The target is a RidA family protein from Alphaproteobacteria.

Target sequence: MADNGVKILDPDGAFKPTGTWSLGTRAGDFVFVAGMRGLDPKTNLLVEGVEARITQAFLNMQLIAKSEGATLQDAVRLVVYVTDMDLYRGVTNQVQEKLWDGGPFPPRTILEVAGLNQEDFFEVEGTFYAPQ

Starting nanobody binder, numbered sequentially along the chain: QVQLVESGGGLVQAGGSLRLSCVVSGSDFDNYIAGWYRQAPGKQRELVAAILDEDNTGYVDSVKGRFTISKDNAKKTVYLQMNSLKPEDTADYFCNLDDLDELGSGVWGQGTQVTVSS

Predicted structure:
Amino acid sequence: MADNGVKILDPDGAFKPTGTWSLGTRAGDFVFVAGMRGLDPKTNLLVEGVEARITQAFLNMQLIAKSEGATLQDAVRLVVYVTDMDLYRGVTNQVQEKLWDGGPFPPRTILEVAGLNQEDFFEVEGTFYAPQ
Amino acid sequence: QVQLVESGGGLVQAGGSLRLSCVVSGSDFDNYIAGWYRQAPGKQRELVAAILDEDNTGYVDSVKGRFTISKDNAKKTVYLQMNSLKPEDTADYFCNLDDLDELGSGVWGQGTQVTVSS
């Protein structure tokens, strides 16, 4: 644990960051998860299929949250990055309907960006309430 | 059971056009997203274009303005109109359907080869 009360999260079964970032942090009752893309955690390749990749991005985020005792239902904030709002917002809404079992849904910002790594089309970050 | 049959690939000169078709059988077309993907030798399959409905389509930057995805619900067919073809568009092209009511239920066709000669 860092001296400033921030715990760096490095859960088993998650891929390792390859740069200057962490998968997530805990500060007090809150867990902050880095932007997640739809990489298959076993192969480190982007999952094929638009719905499948978006779903995997959320599941990758949940893997980090679950290491601290939270699930997607404990999200208090989402930020979603897409490369084409008209298409990907609709698909994101449908994926969230299923993963949150019809709701309730956390506060969300969704925005269109000029690009994501590897010419990807979707990335999500989240903050979770995970009291211990 | 859902089946996808692609057609329309072939050899074409740079600057030419092709229309790919993906005929879907064994499913109602309600609430799914369809897409065309391509795979060049030694690369991962990557998205080219996707469609939820006629007002909700998406394209990768390299094909915007040149390719148009569409679907005909009556014919249960997804199309990719490819204009102004370039040698770098050479790939196997695959049709994909994801059922938004059942996550992880995506299906793929067998692919159709597009070769663009300079």
């Amino acid at each position: 644990m860092a001296d400033n009360g921030v715990k760096i999260l490095d859960p088993d079964g998650a891929f390792k960051p390859t740069g200057t970032w962490s998968l997530g942090t805990r500060a007090g009752d809150f867990v902050f998860v880095a932007g997640m893309r739809g990489l298959d955690p076993k192969t480190n390749l982007l999952v094929e299929g638009v719905e499948a990749r978006i779903t995997q991005a959320f599941l990758n985020m949940q893997l980090i949250a679950k290491s601290e005792g939270a699930t997607l239902q404990d999200a208090v904030r989402l930020v979603v990055y897409v490369t084409d709002m008209d298409l990907y917002r609709g698909v994101t809404n449908q994926v969230q309907e299923k993963l949150w079992d019809g709701g309730p849904f956390p506060p969300r910002t969704i925005l269109e960006v000029a690009g994501l790594n590897q010419e990807d089309f979707f990335e999500v970050e989240g903050t979770f309430y995970a009291p211990q | 059971q859902v089946q996808l049959v692609e057609s329309g690939g072939g050899l074409v000169q740079a600057g030419g056009s092709l229309r790919l078709s993906c005929v879907v059988s064994g499913s109602d077309f309600d609430n799914y997203i369809a897409g065309w993907y391509r795979q060049a030798p030694g690369k991962q399959r990557e998205l080219v274009a996707a469609i939820l409905d006629e007002d909700n389509t998406g394209y990768v930057d390299s094909v915007k303005g040149r390719f148009t995805i569409s679907k005909d619900n009556a014919k249960k067919t997804v199309y990719l109109q490819m204009n102004s073809l370039k040698p770098e568009d050479t790939a196997d092209y695959f049709c994909n359907l994801d059922d938004l009511d059942e996550l992880g239920s995506g299906v793929w066709g067998q692919g159709t080869q597009v070769t663009v000669s300079s």

Every structure and effect on binding below is a computed prediction rather than a measurement.

## Variant 1

Problem: Assess whether giving the binder glutamate in place of Asp55 and leucine in place of Gly58 damages binding.

Solution: It does; predicted binding suffers greatly. In CDR2, Asp55 grazes target Asp86, and Gly58 grazes target Asp84 and Leu87. The variant has no reliable placement. Leucine may crowd the interface, but the edits cannot be judged separately.

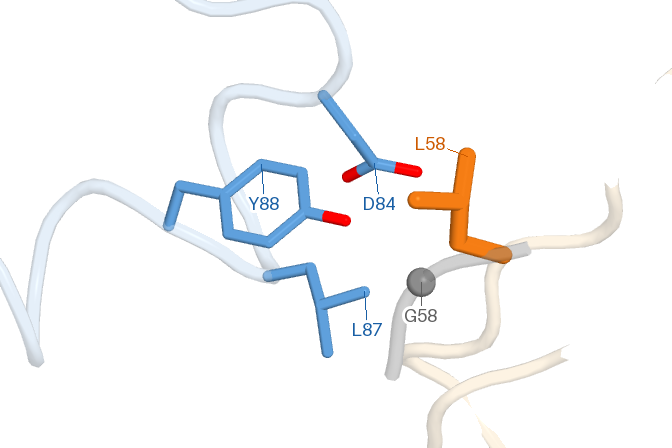
Leucine in place of Gly58 near target Asp84, Leu87 and Tyr88, with old in gray, new in orange and target in blue. Only one of the repeated predictions is pictured each time, with dashes for its possible hydrogen bonds; the text goes by what most predictions agree on, which may be fewer bonds.

## Variant 2

Problem: Explain what lysine in place of the binder's Asp101 does to binding.

Solution: It is predicted to impair binding. This CDR3 position loses its backbone hydrogen bond to target Lys98 and keeps no consistent contact. Repulsion between the lysines may shift the loop.

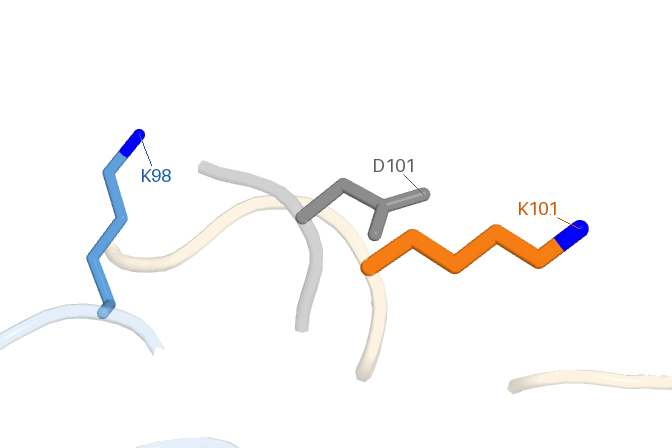
Lysine in place of Asp101, with target Lys98.

## Variant 3

Problem: Were the binder to carry leucine in place of Ala50 and glutamine in place of Leu100, how would it fare?

Solution: Likely far worse than the working design. Ala50 in CDR2 brushes target Val50 and Leu87, while Leu100 in CDR3 rests against target Glu51 and Gln94. No convincing complex emerges, perhaps through crowding, lost nonpolar contact or both.

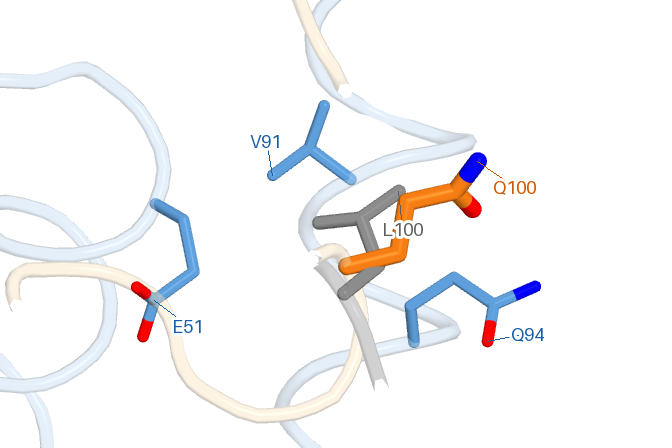
Glutamine in place of Leu100, overlaid on the earlier pose with target Glu51, Val91 and Gln94.

## Variant 4

Problem: Rate serine in place of the binder's Asp98: helps, hurts or neutral?

Solution: It hurts badly in the prediction. Asp98 in CDR3 hydrogen-bonds to the backbone of target Val50 and Glu51, and with serine the docking becomes uncertain. The carboxylate's bonds probably outweigh repulsion from Glu51.

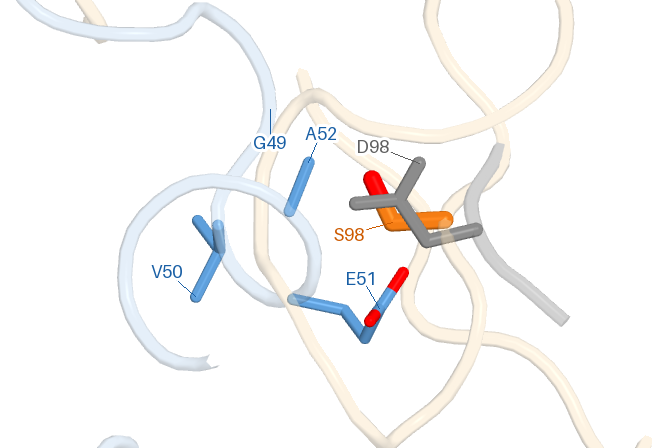
Serine in place of Asp98, overlaid on the earlier pose with target Gly49 through Ala52.

## Variant 5

Problem: Assess whether phenylalanine in place of the binder's Gly104 damages binding.

Solution: It doesn't; predicted binding improves, and this becomes the working design. The backbone hydrogen bond from CDR3 to target Glu51 persists, and the ring now lies against target Ala52, Thr55 and Leu59. Covering this largely nonpolar helical patch plausibly explains the gain.

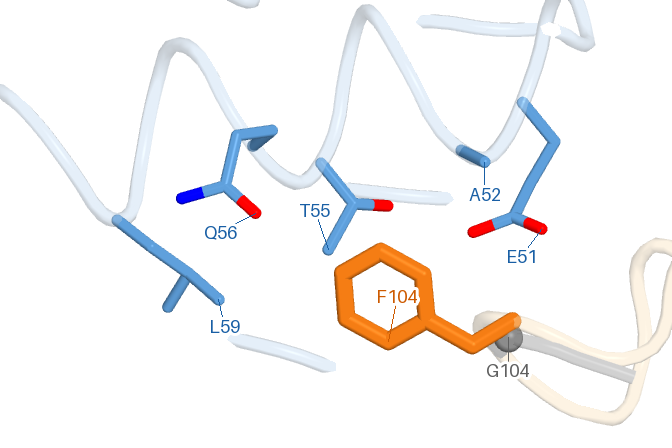
Phenylalanine in place of Gly104, with target Glu51, Ala52, Thr55 and Leu59.

## Variant 6

Problem: Explain what aspartate in place of the binder's Leu100 does to binding.

Solution: It is expected to impair binding severely. Leucine sits against target Glu51 and Gln94, whereas aspartate yields no dependable pose. It presumably sacrifices nonpolar packing and brings a negative charge close to Glu51.

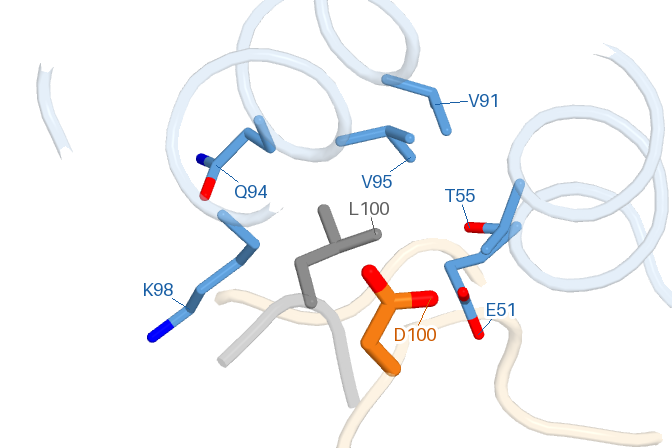
Aspartate in place of Leu100, overlaid on the earlier pose with target Glu51, Val91 and Gln94.

## Variant 7

Problem: Were the binder to carry asparagine in place of Gly58, how would it fare?

Solution: Likely far worse than the working design. Glycine's faint contact with target Asp84 and Leu87 gives way to uncertain docking. Since the variant with leucine here also fares poorly, the position may lack room or need glycine's flexibility.

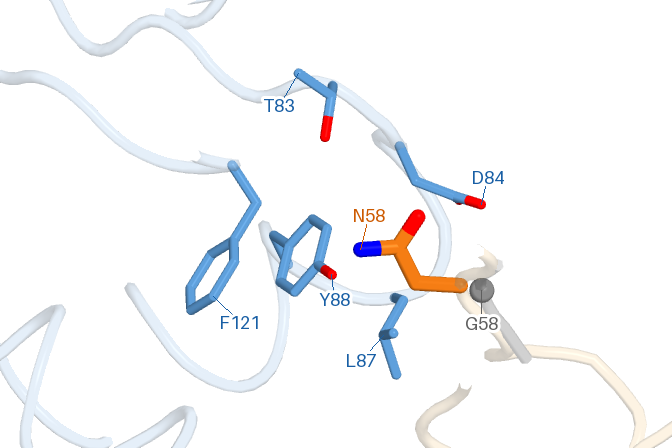
Asparagine in place of Gly58, overlaid on the earlier pose with target Asp84, Leu87 and Tyr88.

## Variant 8

Problem: Rate isoleucine in place of the binder's Asp101 together with lysine in place of Leu103: helps, hurts or neutral?

Solution: The pair is predicted to hurt greatly. Asp101 makes its backbone bond to target Lys98, and Leu103 nestles among target Glu51, Thr55, Val95, Lys98 and Leu99. The variant finds no credible pose. Burying a charge there looks costly, though isoleucine may also contribute.

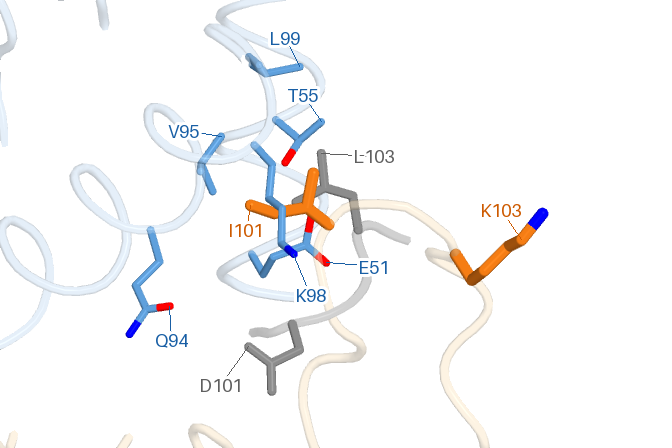
Lysine in place of Leu103 and isoleucine in place of Asp101, overlaid on the earlier pose with target Val95, Lys98 and Leu99.

## Variant 9

Problem: Assess whether phenylalanine in place of the binder's Leu52 damages binding.

Solution: It does; modelled binding drops sharply. Leu52 in CDR2 leans on target Leu87 and Val91, but phenylalanine leaves the complex poorly defined. The rigid ring may be too bulky despite being nonpolar.

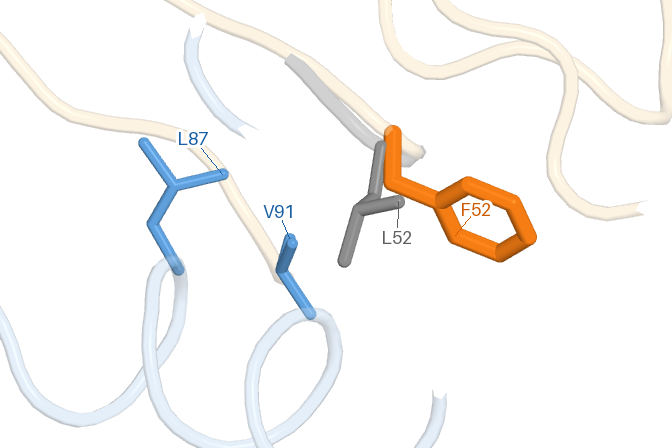
Phenylalanine in place of Leu52, overlaid on the earlier pose with target Leu87 and Val91.

## Variant 10

Problem: Explain what asparagine in place of the binder's Phe104 does to binding.

Solution: It greatly impairs predicted binding. The backbone bond to target Glu51 survives, but packing against target Ala52, Thr55 and Leu59 disappears. Glycine lacks that packing too, so the polar amide may carry its own cost here.

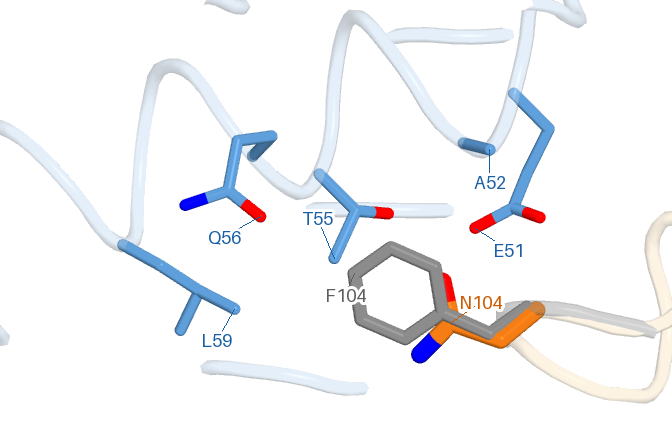
Asparagine in place of Phe104, with target Glu51, Ala52, Thr55 and Leu59.

## Variant 11

Problem: Were the binder to carry phenylalanine in place of Ile33, how would it fare?

Solution: Likely far worse than the working design. Ile33 in CDR1 fits against target Val50 and Leu87, and the variant cannot be placed with confidence. The larger ring probably disrupts a snug nonpolar fit.

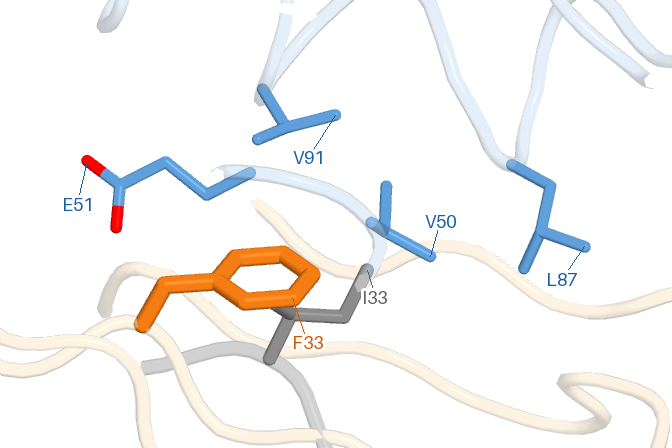
Phenylalanine in place of Ile33, with target Val50 and Leu87.

## Variant 12

Problem: Rate glutamate in place of the binder's Asp98: helps, hurts or neutral?

Solution: It helps in the prediction and joins the working design. Glutamate keeps the hydrogen bonds to the backbone of target Val50 and Glu51, adds one to Ala52, and extends its packing to Gly49 and Val50. The longer reach seems to seat the carboxylate better at the start of this helix, where backbone NH groups are typically exposed, despite Glu51's nearby charge.

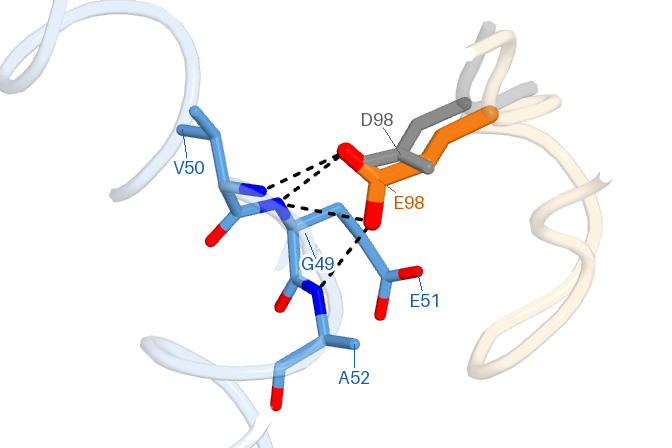
Glutamate in place of Asp98, with target Gly49 through Ala52.

## Variant 13

Problem: Assess whether serine in place of the binder's Leu52 and serine in place of Asn56 damage binding.

Solution: They don't; predicted binding improves, and both are carried forward. Position 52 only skims target Leu87 before and after, while position 56 goes from brushing target Asp86 and Leu87 to packing against them. Binder Leu100 also gains a backbone hydrogen bond to target Lys98. Smaller side chains may let CDR2 settle closer, but neither edit earns the credit alone.

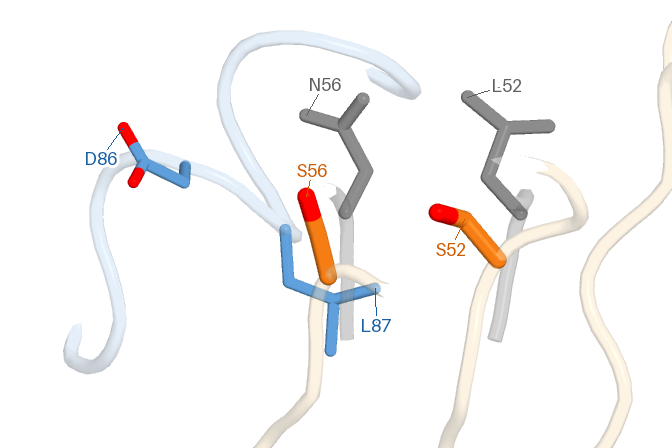
Serine in place of Asn56 and of Leu52, with target Asp86 and Leu87.

## Variant 14

Problem: Explain what glycine in place of the binder's Phe104 does to binding.

Solution: Predicted binding is essentially unchanged, and phenylalanine stays. The backbone bond to target Glu51 remains, while the ring's packing and binder Leu100's bond to target Lys98 vanish. Binder Ser62 gains a backbone bond to target Glu119. The contacts don't fully explain the tie; the intervening edits may make the ring less important.

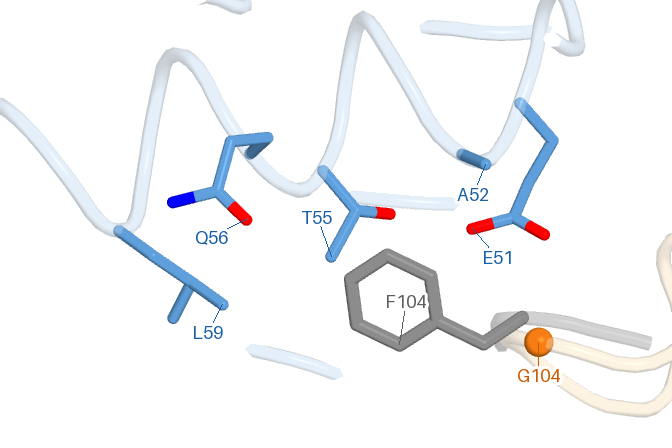
Glycine in place of Phe104, with target Glu51, Ala52, Thr55 and Leu59.

## Variant 15

Problem: Were the binder to carry lysine in place of Glu102, how would it fare?

Solution: Likely on par with the working design, which keeps glutamate. Either CDR3 residue only grazes target Glu51 and Lys98, so charge seems to matter little here. Binder Leu103 trades target Val95 for Thr55, and binder Leu100 loses target Val91.

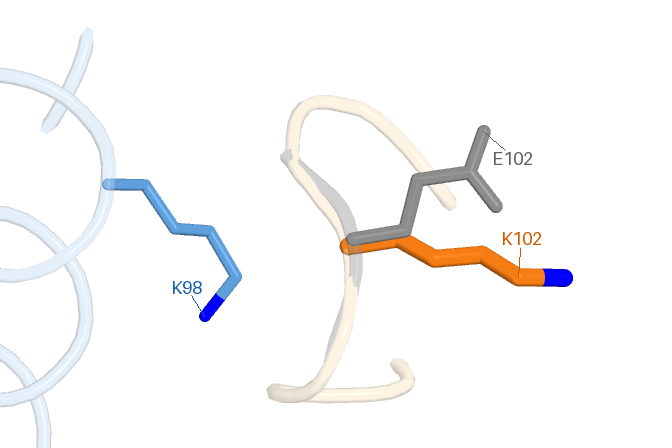
Lysine in place of Glu102, with target Lys98.

## Variant 16

Problem: Rate serine in place of the binder's Leu100: helps, hurts or neutral?

Solution: It hurts predicted binding. Leucine packs against target Glu51, Val91 and Gln94 and makes a backbone bond to Lys98; serine merely brushes Gln94. Binder Asn31 also loses its hydrogen bond to target Gln94, though binder Leu103 gains target Thr55. As with aspartate, lost nonpolar bulk is a likely cause.

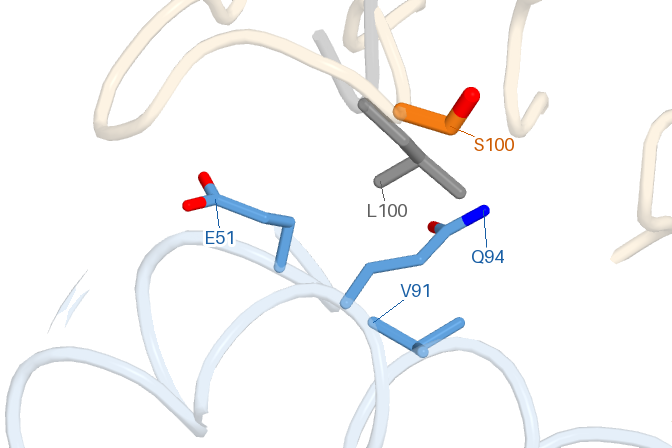
Serine in place of Leu100, with target Glu51, Val91 and Gln94.

## Variant 17

Problem: Assess whether serine in place of the binder's Ile51 and isoleucine in place of Ser56 damage binding.

Solution: They don't; predicted binding holds steady, and neither is adopted. Position 51 loses its faint contact with target Leu87, while isoleucine packs against target Asp86 and Leu87 as serine does. Binder Arg45 gains a backbone bond to target Glu48, perhaps offsetting binder Leu100's lost contacts with target Val91 and Lys98.

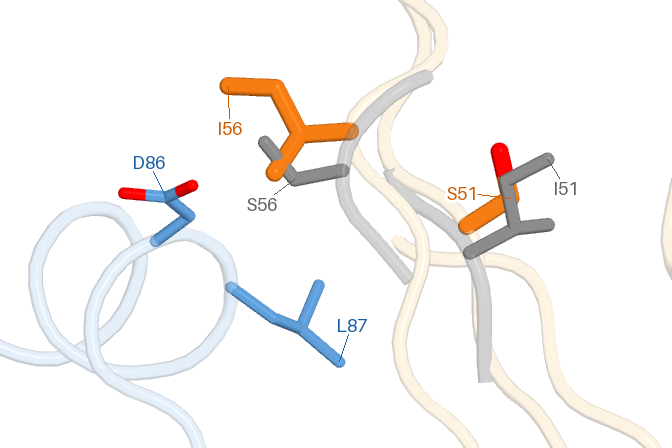
Isoleucine in place of Ser56 and serine in place of Ile51, with target Asp86 and Leu87.

## What the predictions favor

The best design is variant 13, carrying Ser52, Ser56, Glu98 and Phe104. It is predicted to bind far better than the start, with a confidently modelled interface.

Final sequence: QVQLVESGGGLVQAGGSLRLSCVVSGSDFDNYIAGWYRQAPGKQRELVAAISDEDSTGYVDSVKGRFTISKDNAKKTVYLQMNSLKPEDTADYFCNLEDLDELFSGVWGQGTQVTVSS

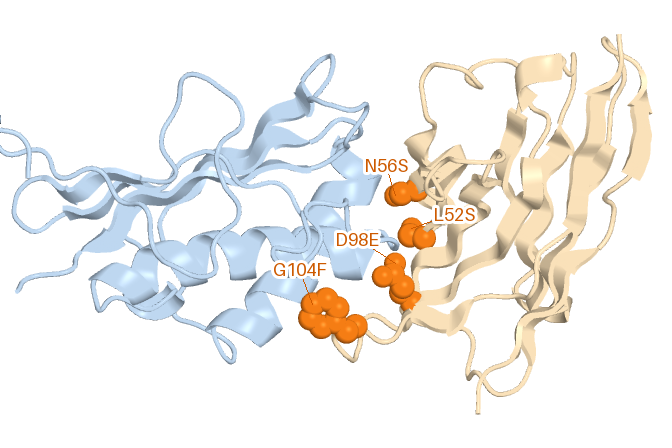
The final complex, with the target pale blue, the binder pale orange and changed side chains as orange spheres.

The predictions favor a carboxylate at binder position 98, preferably glutamate, facing the backbone of target Val50 through Ala52. Around it they favor aliphatic side chains: Ile33 against target Val50 and Leu87, Leu100 against target Val91 and Gln94, and probably Leu103 against target Val95 and Leu99. Phenylalanine suits position 104, although glycine does about as well in the final design.

Binder Gly58 and Asp101 are best kept, and serine suits position 52 in the pairing tried, while positions 56 and 102 appear tolerant. The binder's framework residues Tyr37, Gln44, Arg45, Leu47 and Trp108 also meet the target, including a salt bridge from Arg45 to target Glu48, but none is varied.

On the binder, the predictions argue against phenylalanine at 33 or 52, added bulk at 58, serine at 98, polar side chains at 100, lysine at 101 and asparagine at 104.